The target is a metallophosphoesterase from Paenibacillus, possibly a single domain of it: MNMTQPIQEQDRFVQKEGHLVSDMGGEKVMMSIQSGRYYNLGSTGGHIWELIAEERTLAELVDALASEYEIEPEICRVQVVQFLEHLTREGLINVTRGA

The starting design is an 89-residue minibinder: SEARKSFIGNRFYLKASLPPGPEDKEASRKFFKEIKEILGEENFKKMLDEIEEMIEEYEEKLKNSDNKKLKKGVKDLKEEFKELKKENQ

Co-folded model of the target and the binder:
């Protein structure tokens, strides 16, 4: 996906393969074998990572997180988009453009 | 109920972690030092044991694979992690 185009509500996101994840008390640390890097996903980032173990739209991610956390949906959306853009730049997820 | 968590209490960030490698050993140690400070000694030790098990399991899954790049990647990670664990005993 060309990241000069804004992420849309129906775009879909899923983990790439080749990662190892450790979860200690809700804090997730990930190692990517393909990138050779370590990532501190934290708890919120780790939750997003778990959700995209199966393909999810941006809308589904925001709905799930807004139902779990006390956060304004638009603020949640902005943060989720920023996080997904980081994962995309790191080559950690596949992005499929929605209809 | 306790079904919802405060967003303030759950950090939302993605750090660009430095890649593992010979030139990046200092960065890797700094990364894991931060993790140790967050988790505490006991949970950090459990994390190291879990990671060791995951690396070995992943290596076994690749045993009959033709993907030479992934096989090399997991072996390099295994070597790097052994050094990291030794230094944190």
């Amino acid at each position: 996906m060309n990241m000069t185009q804004p992420i849309q509500e129906q775009d879909r996101f899923v983990q790439k393969e080749g990662h190892l994840v450790s979860d200690m008390g809700g804090e997730k640390v990930m190692m990517s074998i393909q990138s050779g890097r370590y990532y501190n996903l934290g708890s919120t980032g780790g939750h997003i990572w778990e959700l995209i173990a199966e393909e999810r739209t941006l809308a589904e991610l925001v709905d799930a997180l807004a139902s779990e956390y006390e956060i304004e949906p638009e603020i949640c959306r902005v943060q989720v988009v920023q996080f997904l853009e980081h994962l995309t730049r790191e080559g950690l997820i596949n992005v499929t453009r929605g209809a | 109920s306790e079904a919802r968590k405060s967003f303030i209490g759950n950090r939302f960030y993605l750090k660009a972690s430095l890649p593992p490698g010979p030139e990046d050993k200092e960065a890797s140690r700094k990364f894991f030092k931060e993790i140790k400070e967050i988790l505490g000694e006991e949970n950090f030790k459990k994390m190291l044991d879990e990671i060791e098990e995951m690396i070995e399991e992943y290596e076994e899954k690749l045993k009959n694979s033709d993907n030479k790049k992934l096989k090399k990647g997991v072996k390099d990670l295994k070597e790097e992690f052994k050094e990291l664990k030794k230094e944190n005993q």

The site has two parts. The target's strands offer a largely hydrophobic face, including Leu20, Met24, Val29, Met31 and Tyr38, which the binder covers with helices 2 to 4. On the target's helical side, Thr44, Ile48, Gln79 and Phe83 receive a binder loop carrying Phe12. Every structure and binding effect described here is computed, and none has been measured.

## Candidate 1: positions 19 and 31

With isoleucine in place of Pro19 and glycine in place of Phe31, the binder is predicted to bind more weakly than the starting design. Ile19, in the binder's strand, gains a backbone hydrogen bond to target Tyr38 as the pose shifts. But glycine removes the helix 2 ring that lies against target Val29, Tyr38, Tyr39 and Asn40, a loss that probably outweighs the gain.

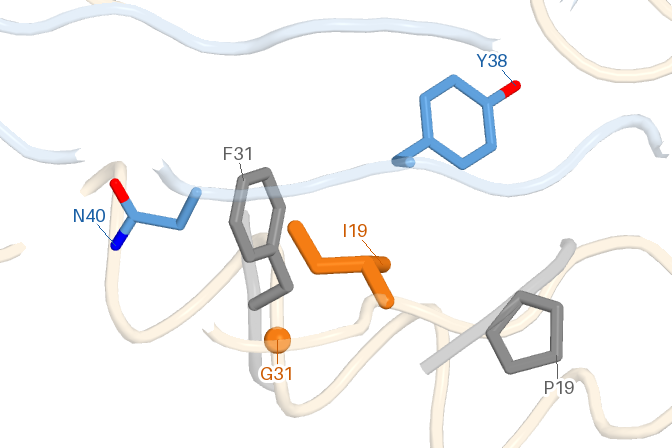
Isoleucine in place of Pro19 and glycine in place of Phe31, with the old binder overlaid on the new pose: old side chains gray, new orange, and target Tyr38 and Asn40 blue. Throughout, dashed lines are the polar contacts of just the one model drawn; only those that persist from model to model count as bonds in the text.

## Candidate 2: positions 39 and 58

Aspartate in place of Leu39, with phenylalanine in place of Tyr58, is expected to reduce affinity. Asp39 still touches target Met24 but brings a negative charge close to target Glu27. On helix 3, Phe58 keeps target Ile33 while losing Gly18 and Leu20. Repulsion and thinner packing could both contribute.

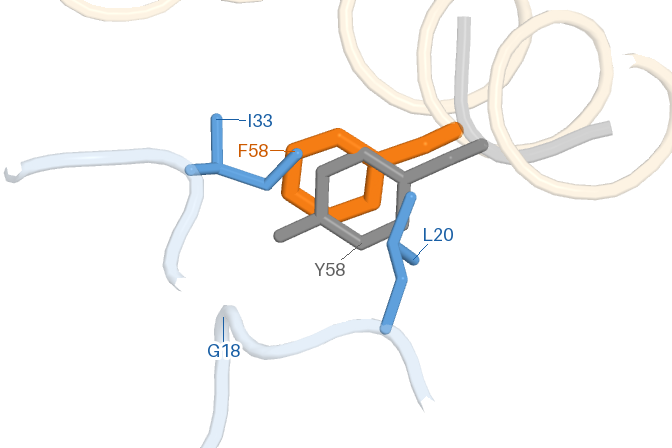
Phenylalanine in place of Tyr58, with target Gly18, Leu20 and Ile33.

## Candidate 3: positions 5, 50 and 54

Tyrosine in place of both Lys5 and Glu50, plus histidine in place of Met54, is predicted to impair binding. Position 5, on helix 1, loses its backbone hydrogen bonds to target Glu68 and Glu70. On helix 3, Tyr50 trades a hydrogen bond with target Ser22 for one with the Val21 backbone, and His54 reaches only target Leu20, where methionine also covers Val21 and Ser22.

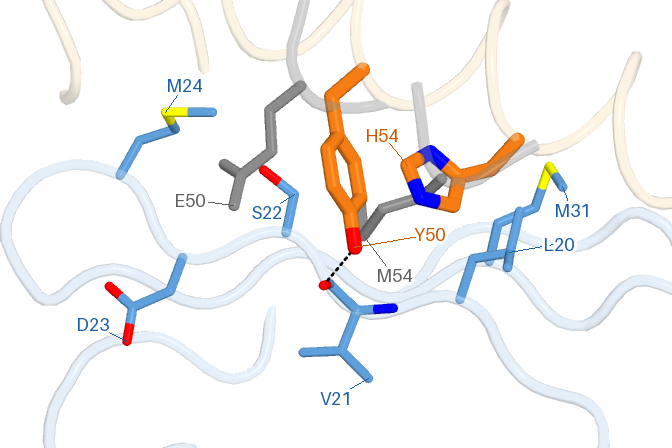
Tyrosine in place of Glu50 and histidine in place of Met54, with target Leu20 through Met24 and Met31.

## Candidate 4: positions 19, 54 and 58

Aspartate in place of Pro19, lysine in place of Met54 and leucine in place of Tyr58 are together predicted to be tolerated, without gain, so the starting design remains the running best. In a shifted pose, Asp19 makes no lasting contact, Lys54 lies against target Leu20 and Val21, and Leu58 meets target Leu20. Lysine's long aliphatic stem may partly stand in for methionine.

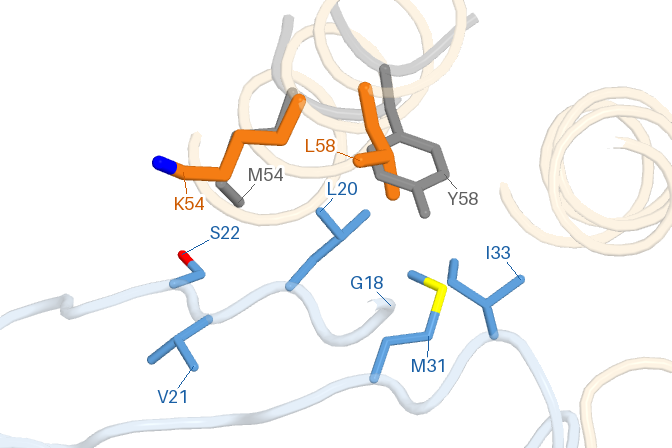
Lysine in place of Met54 and leucine in place of Tyr58, with target Leu20, Val21, Ser22 and Ile33.

## Candidate 5: position 32

Isoleucine in place of Phe32 is predicted to be damaging. Either side chain rests on target Tyr38 from helix 2, but the neighbouring binder Phe31 now loses target Val29. A flat ring may fit the tyrosine better than a branched side chain, and help seat the helix.

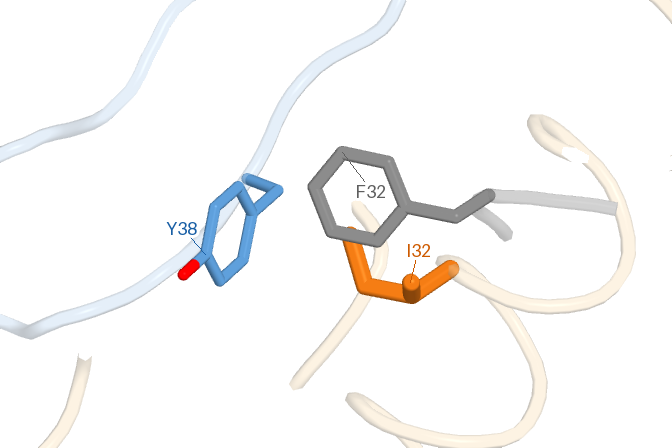
Isoleucine in place of Phe32, beside target Tyr38.

## Candidate 6: position 28

Tryptophan in place of Ser28 is expected to reduce affinity sharply. The serine, on helix 2, only grazes target Tyr38, and with tryptophan no reliable bound arrangement emerges. There are no new contacts to interpret, but an indole may simply be too large for the space.

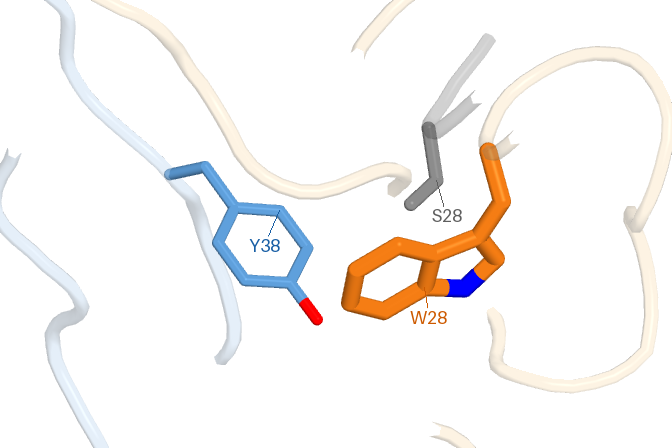
Tryptophan in place of Ser28, overlaid on the earlier pose beside target Tyr38.

## Candidate 7: position 19

Alanine in place of Pro19 is predicted to improve binding, and this becomes the running best. Proline only brushes target Ser35 and Gly36, and alanine has no persistent contact, so the effect looks indirect. Removing proline frees a backbone amide and may let the strand and preceding loop settle differently. Binder Ile8 now meets target Ile48 and Gln79.

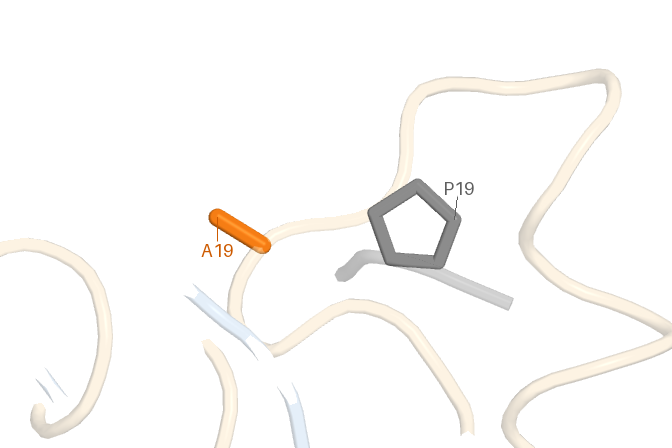
Alanine in place of Pro19, with the old binder overlaid on the new pose and no target residue near enough to draw.

## Candidate 8: positions 18 and 58

Methionine in place of Leu18, with isoleucine in place of Tyr58, is expected to leave affinity about unchanged, and neither is kept. The pose moves: position 18 gives up target Met31, Ile33 and Gly36 through Tyr38 for Tyr39 and Glu90. Ile58 retains tyrosine's contacts with target Leu20 and Ile33, suggesting that this packing need not be aromatic.

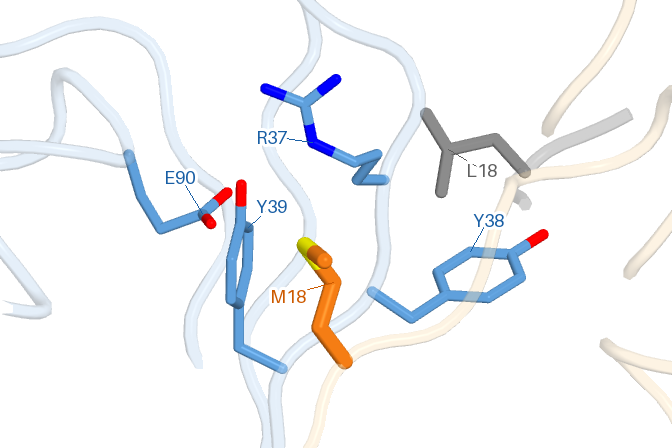
Methionine in place of Leu18, with the old binder overlaid on the new pose, near target Arg37, Tyr38, Tyr39 and Glu90.

## Candidate 9: positions 5, 13 and 17

With methionine in place of both Lys5 and Ser17, and leucine in place of Tyr13, the binder is predicted to bind more weakly. Neither methionine finds a stable partner. In the loop, Tyr13 lies against target His86, which leucine hardly reaches, so the missing ring is a plausible cause. Binder Leu14 also loses its backbone hydrogen bond to target Asn40.

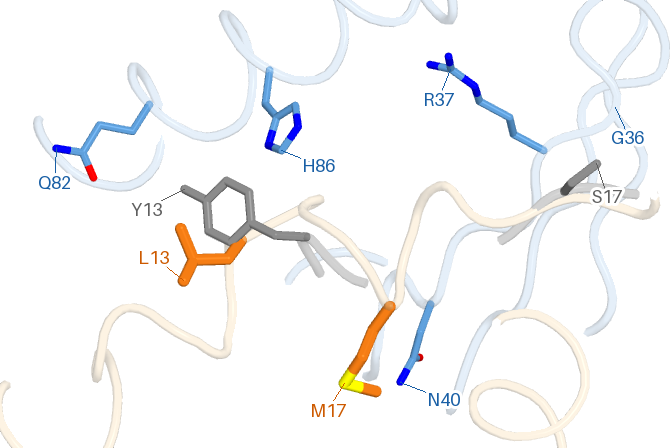
Leucine in place of Tyr13 and methionine in place of Ser17, with target Gly36, Arg37, Asn40 and His86.

## Candidate 10: positions 17, 54 and 70

Glutamine in place of both Ser17 and Met54, with glutamate in place of Leu70, is predicted to be advantageous, and all three carry forward. Gln54 keeps target Leu20 and hydrogen-bonds to the Val21 backbone. Glu70, on helix 4, keeps target Ile33 and hydrogen-bonds to Gln34. Both seem suited to the rim of a hydrophobic patch, with stems that pack and polar tips that bond. Gln17 has no lasting contact, but the pose shifts and the credit cannot be divided.

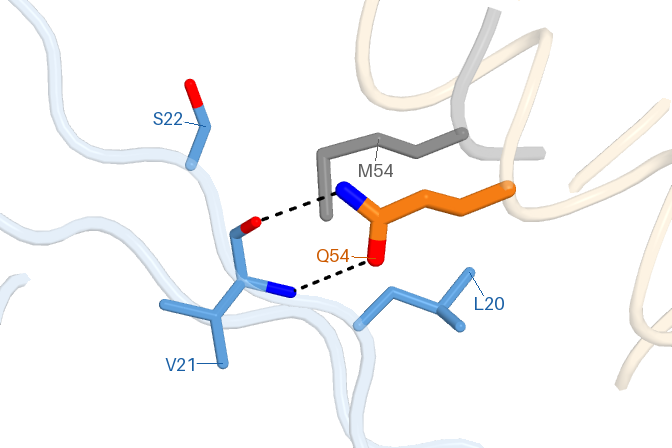
Glutamine in place of Met54, with target Leu20, Val21 and Ser22.

## Candidate 11: positions 10, 28 and 81

Alanine in place of Asn10, with tyrosine in place of both Ser28 and Phe81, is predicted to be severely damaging. In the running best these positions touch target Thr44, Tyr38 and Met31, respectively; the candidate cannot be placed with confidence. Crowding at 28 is a reasonable suspect, given the tryptophan result, though the other replacements may contribute.

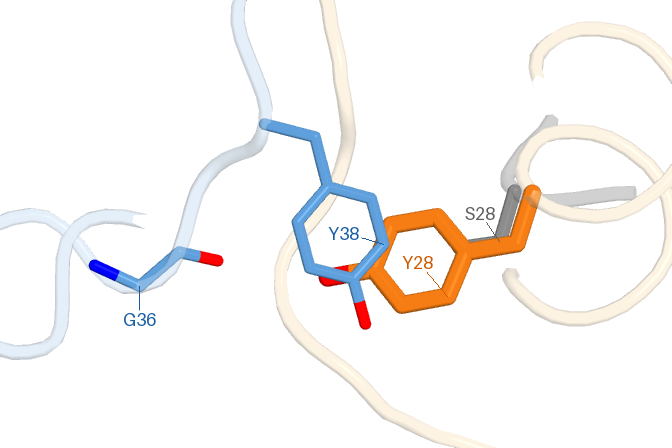
Tyrosine in place of Ser28, overlaid on the earlier pose near target Gly36 and Tyr38.

## Candidate 12: positions 18 and 39

With isoleucine in place of Leu18 and phenylalanine in place of Leu39, the binder is predicted to bind more tightly and becomes the running best. Leu18 has no settled contact by this stage, whereas Ile18 lies against target Arg37, Tyr39, His86 and Glu90. Phe39 keeps target Met24 and Glu27, perhaps covering them more fully. As the pose adjusts, binder Phe12 gains target Leu65, Tyr69 and Ile71, so some benefit may arise away from either replacement.

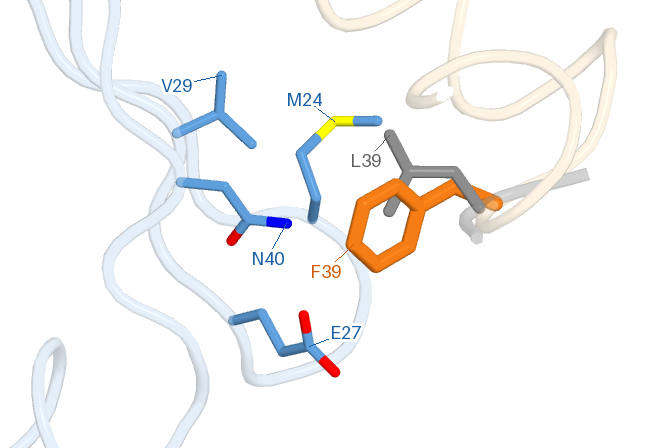
Phenylalanine in place of Leu39, with target Met24, Glu27, Val29 and Asn40.

## Candidate 13: positions 19 and 47

Glycine in place of Ala19, with phenylalanine in place of Met47, is predicted to impair binding. Their own contacts do not explain this: position 19 still pairs with the backbone of target Tyr38, and position 47, on helix 3, still covers target Ser22, Met24, Val29 and Met31. Glycine may loosen the strand, or the rigid ring may fit less comfortably than methionine.

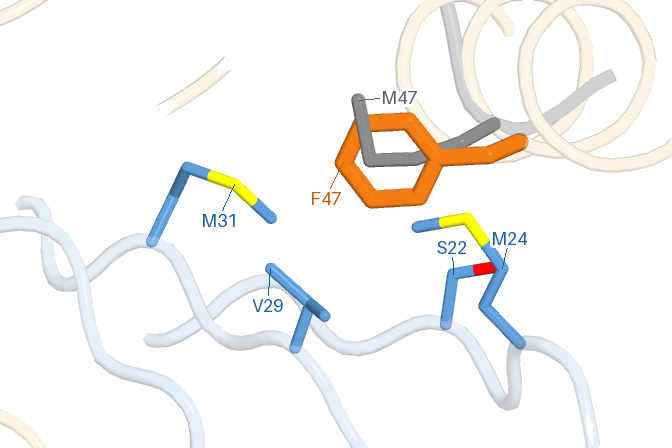
Phenylalanine in place of Met47, with target Ser22, Met24, Val29 and Met31.

## Candidate 14: positions 17, 51 and 77

Glycine in place of Gln17, glutamine in place of Ile51 and lysine in place of Leu77 are expected to reduce affinity greatly. Position 17 loses the backbone hydrogen bond it now makes to target Asn40. Ile51 and Leu77, on helices 3 and 4, both cover target Met31. In a shifted pose, Gln51 hydrogen-bonds to target Ser22 and the Val29 backbone, and Lys77 to target Tyr38, but these bonds probably cannot repay the cost of burying polar groups.

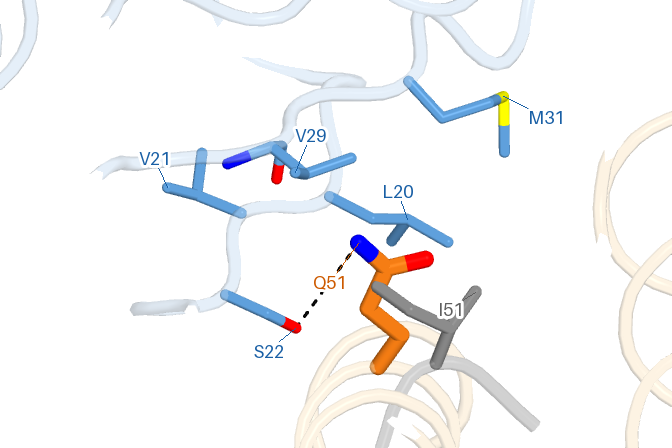
Glutamine in place of Ile51, with target Leu20, Val21, Ser22, Val29 and Met31.

## Candidate 15: positions 31 and 39

Leucine in place of Phe31, with tyrosine in place of Phe39, is predicted to be damaging. Tyr39 preserves the packing and adds a hydrogen bond to target Glu27. Leu31, however, holds only target Tyr38, giving up Val29, Tyr39 and Asn40. As with glycine there, losing the ring seems the likelier cause.

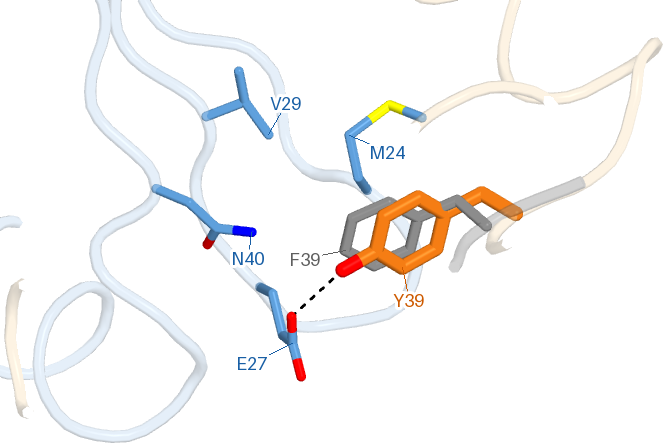
Tyrosine in place of Phe39, with target Met24, Glu27, Val29 and Asn40.

## Candidate 16: positions 32, 38 and 58

Glutamine in place of Phe32, glutamate in place of Ile38 and arginine in place of Tyr58 are predicted to impair binding severely. Gln32 lets go of target Met31 and Tyr38. Further along helix 2, Glu38 hydrogen-bonds to target Asn40 but sits near the like charge of target Glu27. Arg58 keeps target Ile33 and loses Gly18. The pose shifts too, and lost packing and repulsion probably compound each other.

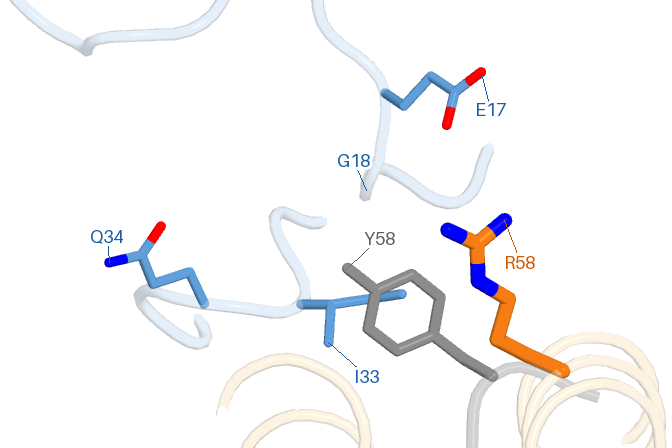
Arginine in place of Tyr58, with target Glu17, Gly18, Ile33 and Gln34.

## What the predictions favor

The overall best is candidate 12, which has a confidently modelled interface and is predicted to bind far more tightly than the starting design. It carries Gln17, Ile18, Ala19, Phe39, Gln54 and Glu70: SEARKSFIGNRFYLKAQIAPGPEDKEASRKFFKEIKEIFGEENFKKMLDEIEEQIEEYEEKLKNSDNKKEKKGVKDLKEEFKELKKENQ

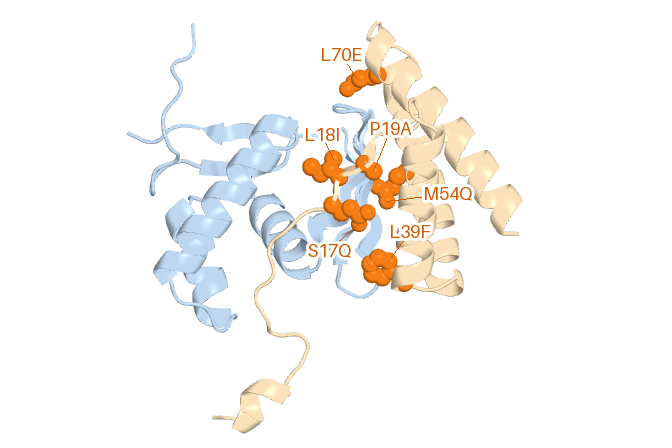
The final complex, with the target pale blue, the binder pale orange and side chains that differ from the start as orange spheres.

The predictions favor a hydrophobic cover over the target's strands. Binder Phe31 and Phe32 supply rings around target Tyr38, while binder Ile35, Phe39, Met47, Ile51 and Leu77 spread across target Met24, Val29 and Met31. On the helical side, the binder's loop inserts the large nonpolar Phe12 and Leu14.

Between these regions, binder residues 17 and 19 pair with the backbones of target Asn40 and Tyr38, with alanine favored over proline at 19 and isoleucine packing from 18. Polar side chains suit the rim, where binder Glu50, Gln54 and Glu70 make hydrogen bonds.

Most replacements come in groups, so single-position preferences are largely inferred. With that caution, the predictions argue against a bulky residue at binder position 28, loss of the rings at 31 and 32, polar groups at 51 and 77, and negative charge at 38 or 39, next to target Glu27.